# Designing a nanobody against a pyrophosphatase

Pyrophosphatase target: MTLNEMAEQIEAVANRYAQEINITRDDDWYVFKLQEELGELTQKFLMMSNRARQKGFSPEEIRRQFEDEVADTFSLVVLLARHFKVDLETAVDRKWFKYLKE

Starting nanobody: QVQLQESGGGLEQAGDSLRLSCAASGLTFSIFGFGWFRQAPGKEREFVAYISPNGGSTYYTNSVKGRFTISRDNAKNTVYLQMNSLKPEDTAVYYCARKLLFGAPYKESDYDYWGQGTQVTVSS

This is the structural model for those sequences.
Amino acid sequence: MTLNEMAEQIEAVANRYAQEINITRDDDWYVFKLQEELGELTQKFLMMSNRARQKGFSPEEIRRQFEDEVADTFSLVVLLARHFKVDLETAVDRKWFKYLKE
Amino acid sequence: QVQLQESGGGLEQAGDSLRLSCAASGLTFSIFGFGWFRQAPGKEREFVAYISPNGGSTYYTNSVKGRFTISRDNAKNTVYLQMNSLKPEDTAVYYCARKLLFGAPYKESDYDYWGQGTQVTVSS
Repeated sequence: MTLNEMAEQIEAVANRYAQEINITRDDDWYVFKLQEELGELTQKFLMMSNRARQKGFSPEEIRRQFEDEVADTFSLVVLLARHFKVDLETAVDRKWFKYLKE
Repeated sequence: QVQLQESGGGLEQAGDSLRLSCAASGLTFSIFGFGWFRQAPGKEREFVAYISPNGGSTYYTNSVKGRFTISRDNAKNTVYLQMNSLKPEDTAVYYCARKLLFGAPYKESDYDYWGQGTQVTVSS
């Protein structure tokens, strides 16, 4: 699956949810939601490294919750990029992949 | 209009089993995860169990692991909580709730719609 194909499916899920729960995804929503999800990711990292309450979950369950937060964070970056018309492949190629050259 | 209606609560003896149901309407049931929470007298509401939209992921609070099973029937728009080996500590009002797309299964703030609750009372 290409990045563009994944982005289309992520948008389809997000759009269906937004319609169902009757929310508007304006410019602010993407930025604030990403900040919120980074907080969630940090929480799971602290739990996984035994620096926060385990809440009765096993290490395996905490690890899965951490993976889910990574997926949430990634999906929000993809949604934000799509909303602001950022071509992620082009931007990453320009900013990061030049360092692969000798 | 989204509605969540719990049923199946009652008075049970320790060691008995009970099955709670949560009938959902006014929504596209299959795209949402659901959770059960409970609130004992004088205590804060606590997470009990979560089930993902396709049923492939479940989470339980530690005190119910091995005793409670969350399940769903997407054809009936219903979530279930099978409660086996009941203990007096399980006495509470049990709520079902609809999980939002993002966030954690145990956080109340990540659920946007809640049922009215059903009382479960377990005597020793």

The site is mostly helical. It includes a patch around the target's Val13, Tyr17 and Ile21, an acidic stretch with Glu36, Glu37 and Glu40, and a loop carrying Lys55 and Phe57. Residues are numbered sequentially along each chain, without an antibody scheme.

Every structure and outcome here is a computer prediction, not a laboratory measurement. Each candidate changes the nanobody and is compared with the parent sequence, the best design so far.

## Candidate 1

Problem: Asp110 in CDR3 sits near the target's like-charged Glu36 and Glu40. What does Asp110Ile do to affinity?

Solution: It lowers predicted affinity, so the parent stays. Isoleucine removes the repulsion but finds no lasting contact, and a greasy side chain probably suits these charged surroundings poorly.

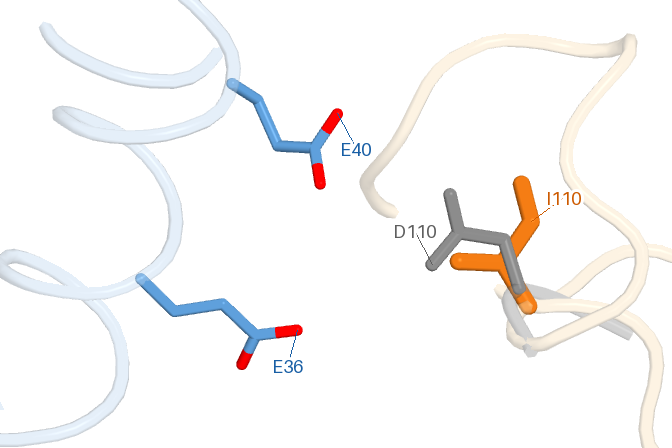
Asp110Ile near Glu36 and Glu40, with the old side chain gray, the new one orange and target residues blue. These views use one predicted model apiece and draw its polar contacts as dashes; the text goes by what most predictions agree on, which may be fewer bonds.

## Candidate 2

Problem: Leu100 in CDR3 rests against the target's Ile21. Does Leu100Ser reduce binding?

Solution: No, predicted binding increases, and this becomes the parent. Ser100 touches the target's Tyr17, and the binder's Arg98 gains a salt bridge to target Glu20, though CDR1 loses some contacts. The smaller residue may let the loops resettle.

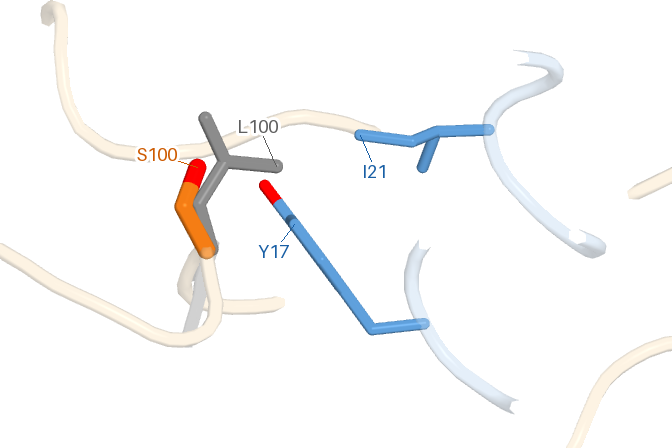
Leu100Ser with target Tyr17 and Ile21.

## Candidate 3

Problem: Ile31 in CDR1 touches the target's Arg16, and Asp110 still faces target Glu36 and Glu40. Do Ile31Phe and Asp110Asn together give tighter, looser or the same binding?

Solution: Tighter, by prediction, and both are carried forward. Phe31 lies against the target's Arg16 and Tyr17. Asn110, polar but uncharged, hydrogen-bonds to target Glu40, and the binder's Ala104 backbone gains bonds to target Glu40 and Glu69. Either change, or both, could be responsible.

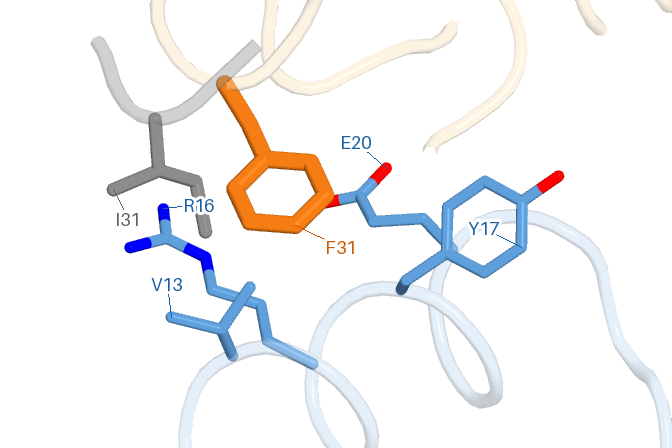
Ile31Phe with target Val13, Arg16, Tyr17 and Glu20.

## Candidate 4

Problem: Gly103 in CDR3 makes a backbone hydrogen bond to the target's Asp72. Is Gly103His a help, a hindrance or neither?

Solution: A large predicted hindrance, and the glycine stays. Histidine keeps that bond and reaches the target's Glu36, Glu37 and Glu40, but the binder's neighboring Phe102 loses contact with target Lys33 and Glu37. The added bulk probably unseats the loop.

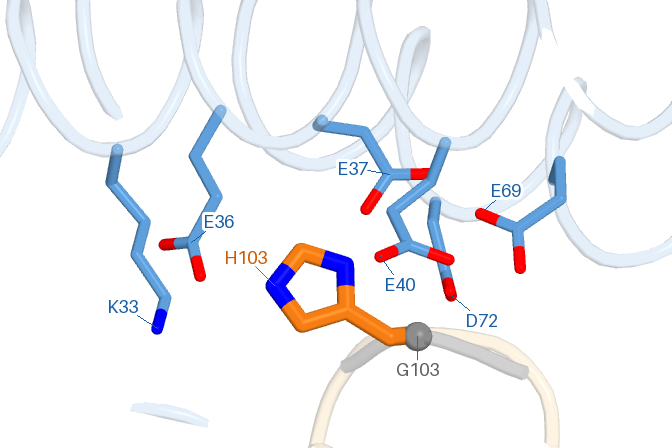
Gly103His with target Lys33, Glu36, Glu37, Glu40 and Asp72.

## Candidate 5

Problem: Thr28 in CDR1 hydrogen-bonds to the target's Glu20 through both backbone and side chain. Does Thr28Trp compromise binding?

Solution: Yes, modelled binding suffers, so the parent stands. Tryptophan leans on the target's Arg16 and Glu20 but makes neither bond, apparently a poor exchange.

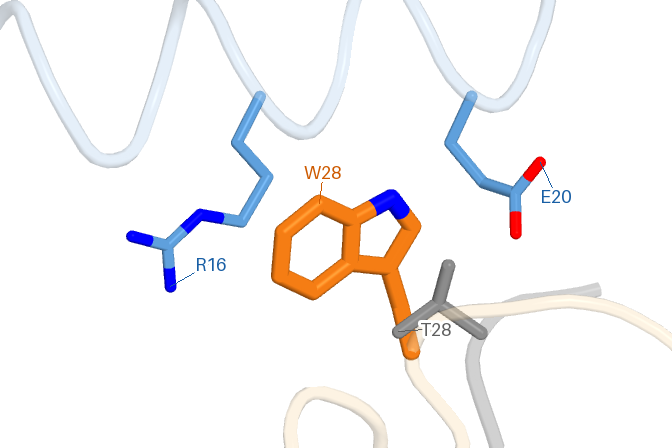
Thr28Trp with target Arg16 and Glu20.

## Candidate 6

Problem: Tyr106 in CDR3 hydrogen-bonds to the target's Gln43 and Lys44 and nestles against its Lys44, Lys55 and Phe57. What happens to binding with Tyr106Lys?

Solution: It is predicted to fall sharply, and the change is dropped. Lys106 still touches the target's Lys55 and Phe57, but the hydrogen bonds vanish, and the nearby target lysines likely repel it.

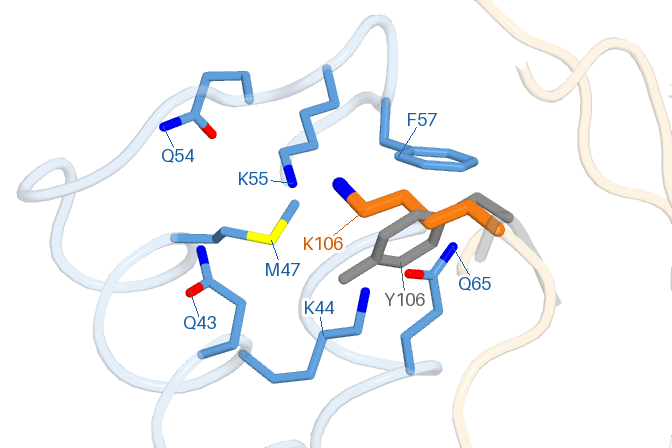
Tyr106Lys with target Gln43, Lys44, Lys55 and Phe57.

## Candidate 7

Problem: Phe31 contacts the target's Arg16 and Tyr17. What does Phe31Trp do to affinity?

Solution: It lowers computed affinity, so phenylalanine remains. Trp31 keeps only the Arg16 contact, and the binder's Thr28 loses a hydrogen bond to target Glu20. Despite gains elsewhere, the larger ring seems to disturb CDR1.

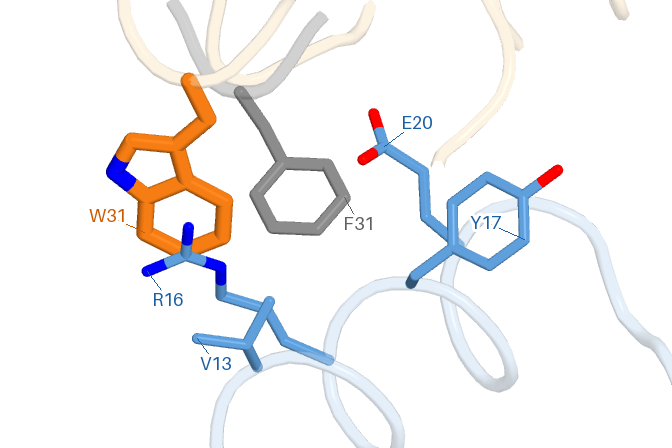
Phe31Trp with target Arg16, Tyr17 and Glu20.

## Candidate 8

Problem: The Gly103 backbone bonds to the target's Asp72, and the Ala104 backbone to its Glu40 and Glu69. Do Gly103Lys and Ala104Leu together reduce binding?

Solution: Yes, greatly, in the prediction, and neither is kept. The nanobody cannot be placed reliably on the target. Crowding is plausible, but this pair cannot show which change causes it.

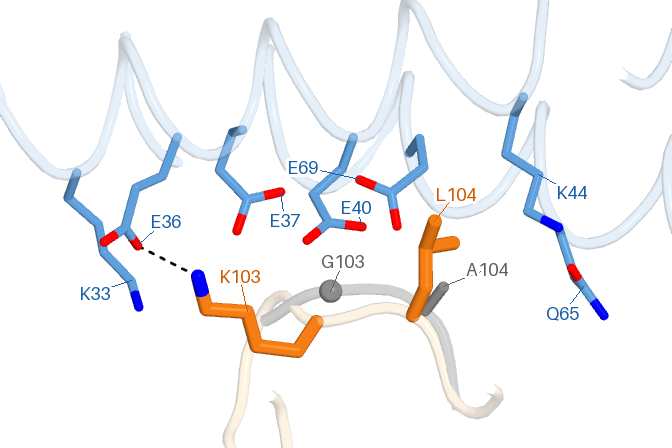
Gly103Lys and Ala104Leu with target Glu37, Glu40 and Glu69.

## Candidate 9

Problem: Thr28 hydrogen-bonds to the target's Glu20, and Tyr106 to its Gln43 and Lys44. What is your verdict on Thr28Arg with Tyr106Trp: tighter, looser or the same?

Solution: Looser, as modelled, so the parent holds. Arg28 keeps only the backbone bond and brings positive charge near the target's Arg16. Trp106 touches target Gln43, Lys44, Lys55 and Phe57 without hydrogen bonding. Either could cost binding.

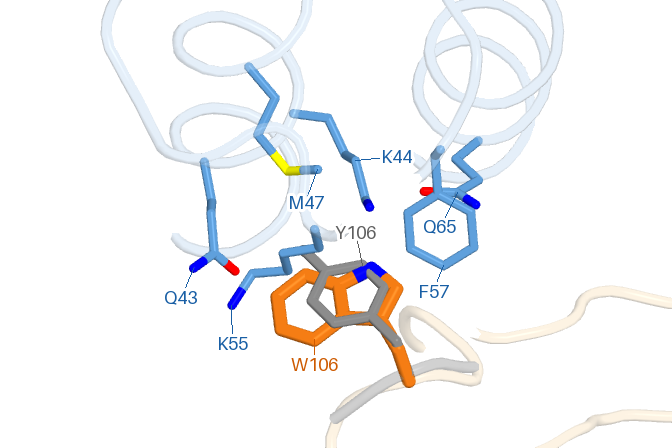
Tyr106Trp with target Gln43, Lys44, Lys55 and Phe57.

## Candidate 10

Problem: Leu101 in CDR3 sits against the target's Val13 and Tyr17. Would you call Leu101Glu a help, a hindrance or neither?

Solution: A severe predicted hindrance, and it is discarded. No dependable binding arrangement emerges, probably because a charge is costly to bury against this hydrophobic patch.

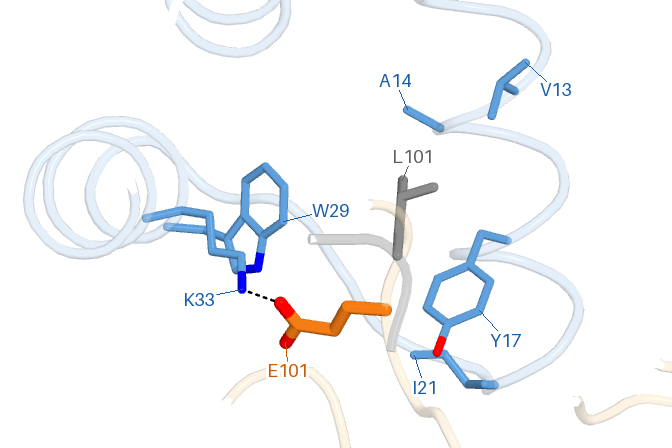
Leu101Glu with target Val13, Ala14, Tyr17 and Ile21.

## Candidate 11

Problem: Thr28 still holds the target's Glu20 by hydrogen bonds. Is binding compromised by Thr28Tyr?

Solution: Yes, it is predicted to weaken, and threonine stays. Tyrosine only grazes Glu20. It also has a hydroxyl, but presumably carries it too far from the backbone to replace threonine's.

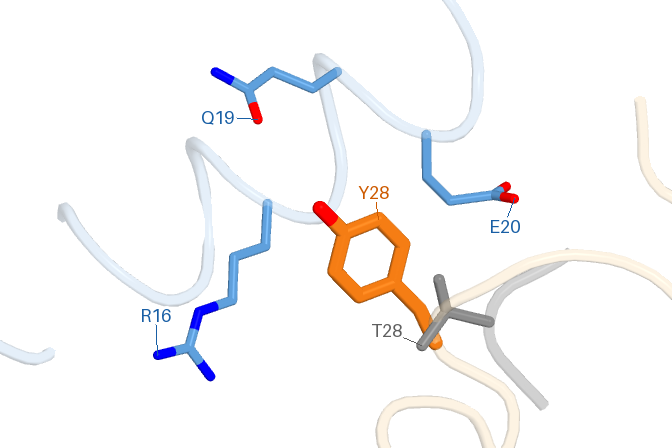
Thr28Tyr with target Arg16, Gln19 and Glu20.

## Candidate 12

Problem: Leu101 covers the target's Val13 and Tyr17. What happens to binding in the Leu101Asp variant?

Solution: It likely drops steeply, so the parent is unchanged. The model again finds no convincing placement, suggesting that a shorter acid suits this patch no better.

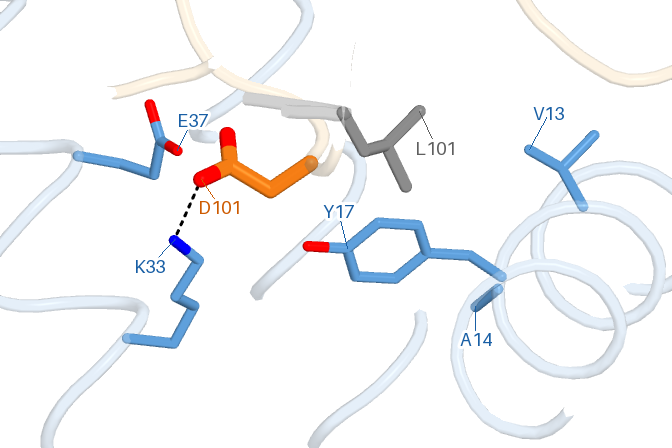
Leu101Asp with target Val13, Ala14 and Tyr17.

## Candidate 13

Problem: Leu101 makes nonpolar contact with the target's Val13 and Tyr17. What does Leu101Phe do to affinity?

Solution: It greatly lowers predicted affinity, and leucine remains. The ring touches the same residues, but the binder's Phe32 loses its contact with target Tyr17, and Asp112 loses its hydrogen bond there. Shape seems to matter as well as hydrophobicity.

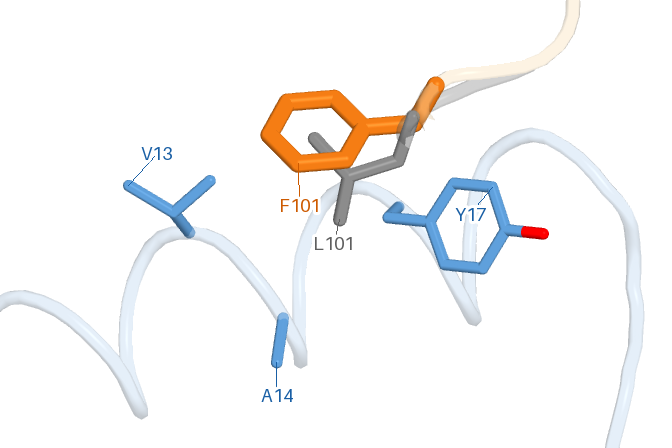
Leu101Phe with target Val13, Ala14 and Tyr17.

## Candidate 14

Problem: Gly103 bonds through its backbone to the target's Asp72. Does Gly103Lys alone reduce binding?

Solution: Yes, predicted binding falls heavily, and the change is set aside. The complex is uncertain even without Ala104Leu. Although the surrounding target acids might favor lysine, this position apparently lacks room, as histidine also suggests.

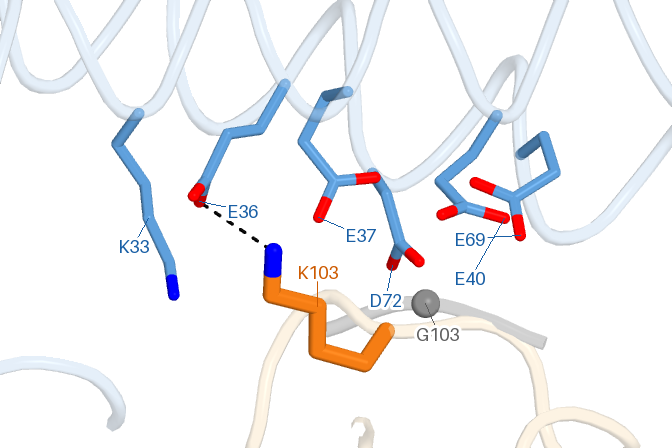
Gly103Lys with target Glu36, Glu37, Glu40, Glu69 and Asp72.

## Candidate 15

Problem: Tyr106 lies against the target's Lys44, Lys55 and Phe57, hydrogen-bonding to its Gln43 and Lys44. Is binding tighter, looser or the same with Tyr106Asp?

Solution: Tighter, as computed, making this the new parent. Asp106 forms salt bridges with both target lysines and still touches Phe57. Complementary charge probably outweighs the lost ring, which fits lysine's poor showing here.

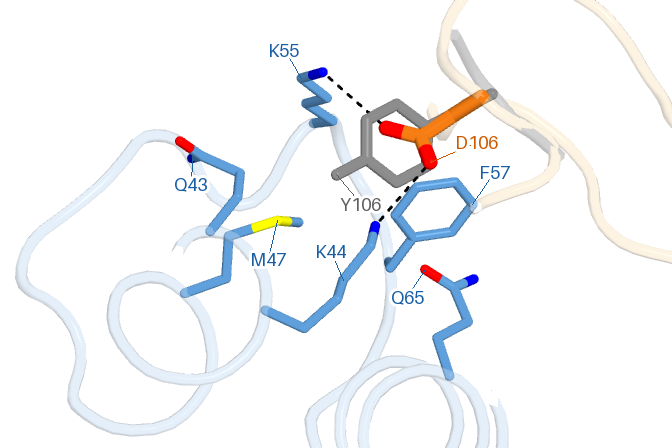
Tyr106Asp with target Lys44, Lys55 and Phe57.

## Candidate 16

Problem: In this parent, Thr28 has a side-chain hydrogen bond to the target's Glu20. Does Thr28Lys help, hinder or do neither?

Solution: It hinders predicted binding and is not kept. Lysine touches Glu20 without forming a salt bridge, and the binder's Phe32 loses target Ile21. The missing hydrogen bond, common to every replacement here, is a likely cause.

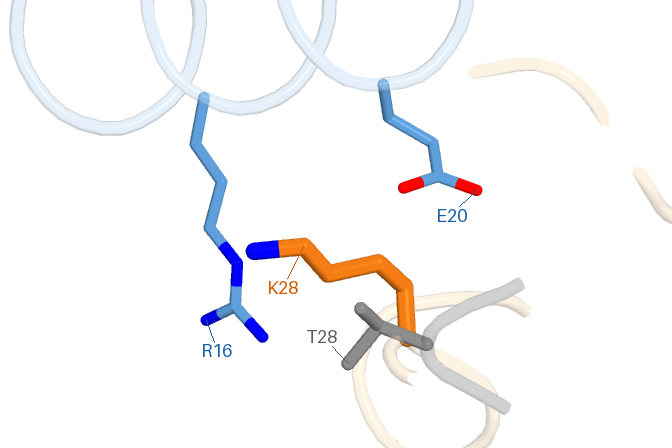
Thr28Lys with target Arg16 and Glu20.

## Candidate 17

Problem: Phe31 now spans the target's Arg16, Tyr17 and Glu20. Does Phe31Ser compromise binding?

Solution: No, predicted binding is about the same, and the parent stays. Serine makes no persistent contact, but the binder's Arg98 pairs with target Glu20 and Asp112 settles against target Tyr17 and Ile21. These gains may offset the lost ring.

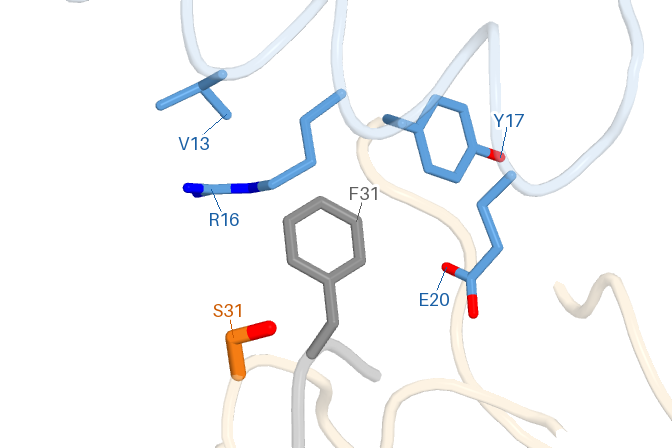
Phe31Ser with target Val13, Arg16, Tyr17 and Glu20.

## What this target wants

The best design is candidate 15, carrying Ile31Phe, Leu100Ser, Tyr106Asp and Asp110Asn. It is predicted to bind far better than the start, though confidence in its interface is moderate.

Final nanobody: QVQLQESGGGLEQAGDSLRLSCAASGLTFSFFGFGWFRQAPGKEREFVAYISPNGGSTYYTNSVKGRFTISRDNAKNTVYLQMNSLKPEDTAVYYCARKSLFGAPDKESNYDYWGQGTQVTVSS

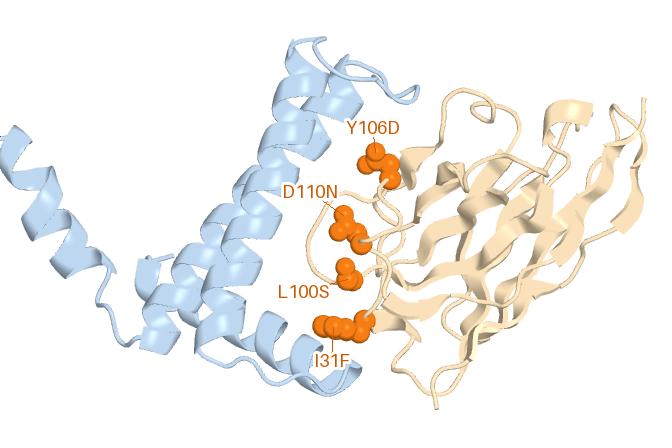
The final complex, with the target pale blue, the binder pale orange and side chains that differ from the start as orange spheres.

In CDR3, the predictions favor leucine at 101 against the target's Val13 and Tyr17, glycine at 103 with its backbone bonded to target acids, and aspartate at 106 pairing with target Lys44 and Lys55. They prefer serine to leucine at 100. Neutral, polar asparagine at 110 suits target Glu40, though it is only tested alongside Ile31Phe. In CDR1, they favor threonine at 28 for its bond to target Glu20, while 31 accepts phenylalanine or serine.

Other modelled contacts are never varied. The binder's Phe102 sits among target Trp29, Lys33 and Leu76, its Phe32 touches target Tyr17 and Ile21, its Phe47 and Tyr59 meet target Phe57, and its Lys65 and Lys107 pair with target Glu61 and Glu40, respectively.

The predictions argue most strongly against acids or phenylalanine at binder position 101, bulk at 103 and lysine at 106. They also disfavor large residues at 28, tryptophan at 31 and isoleucine at 110.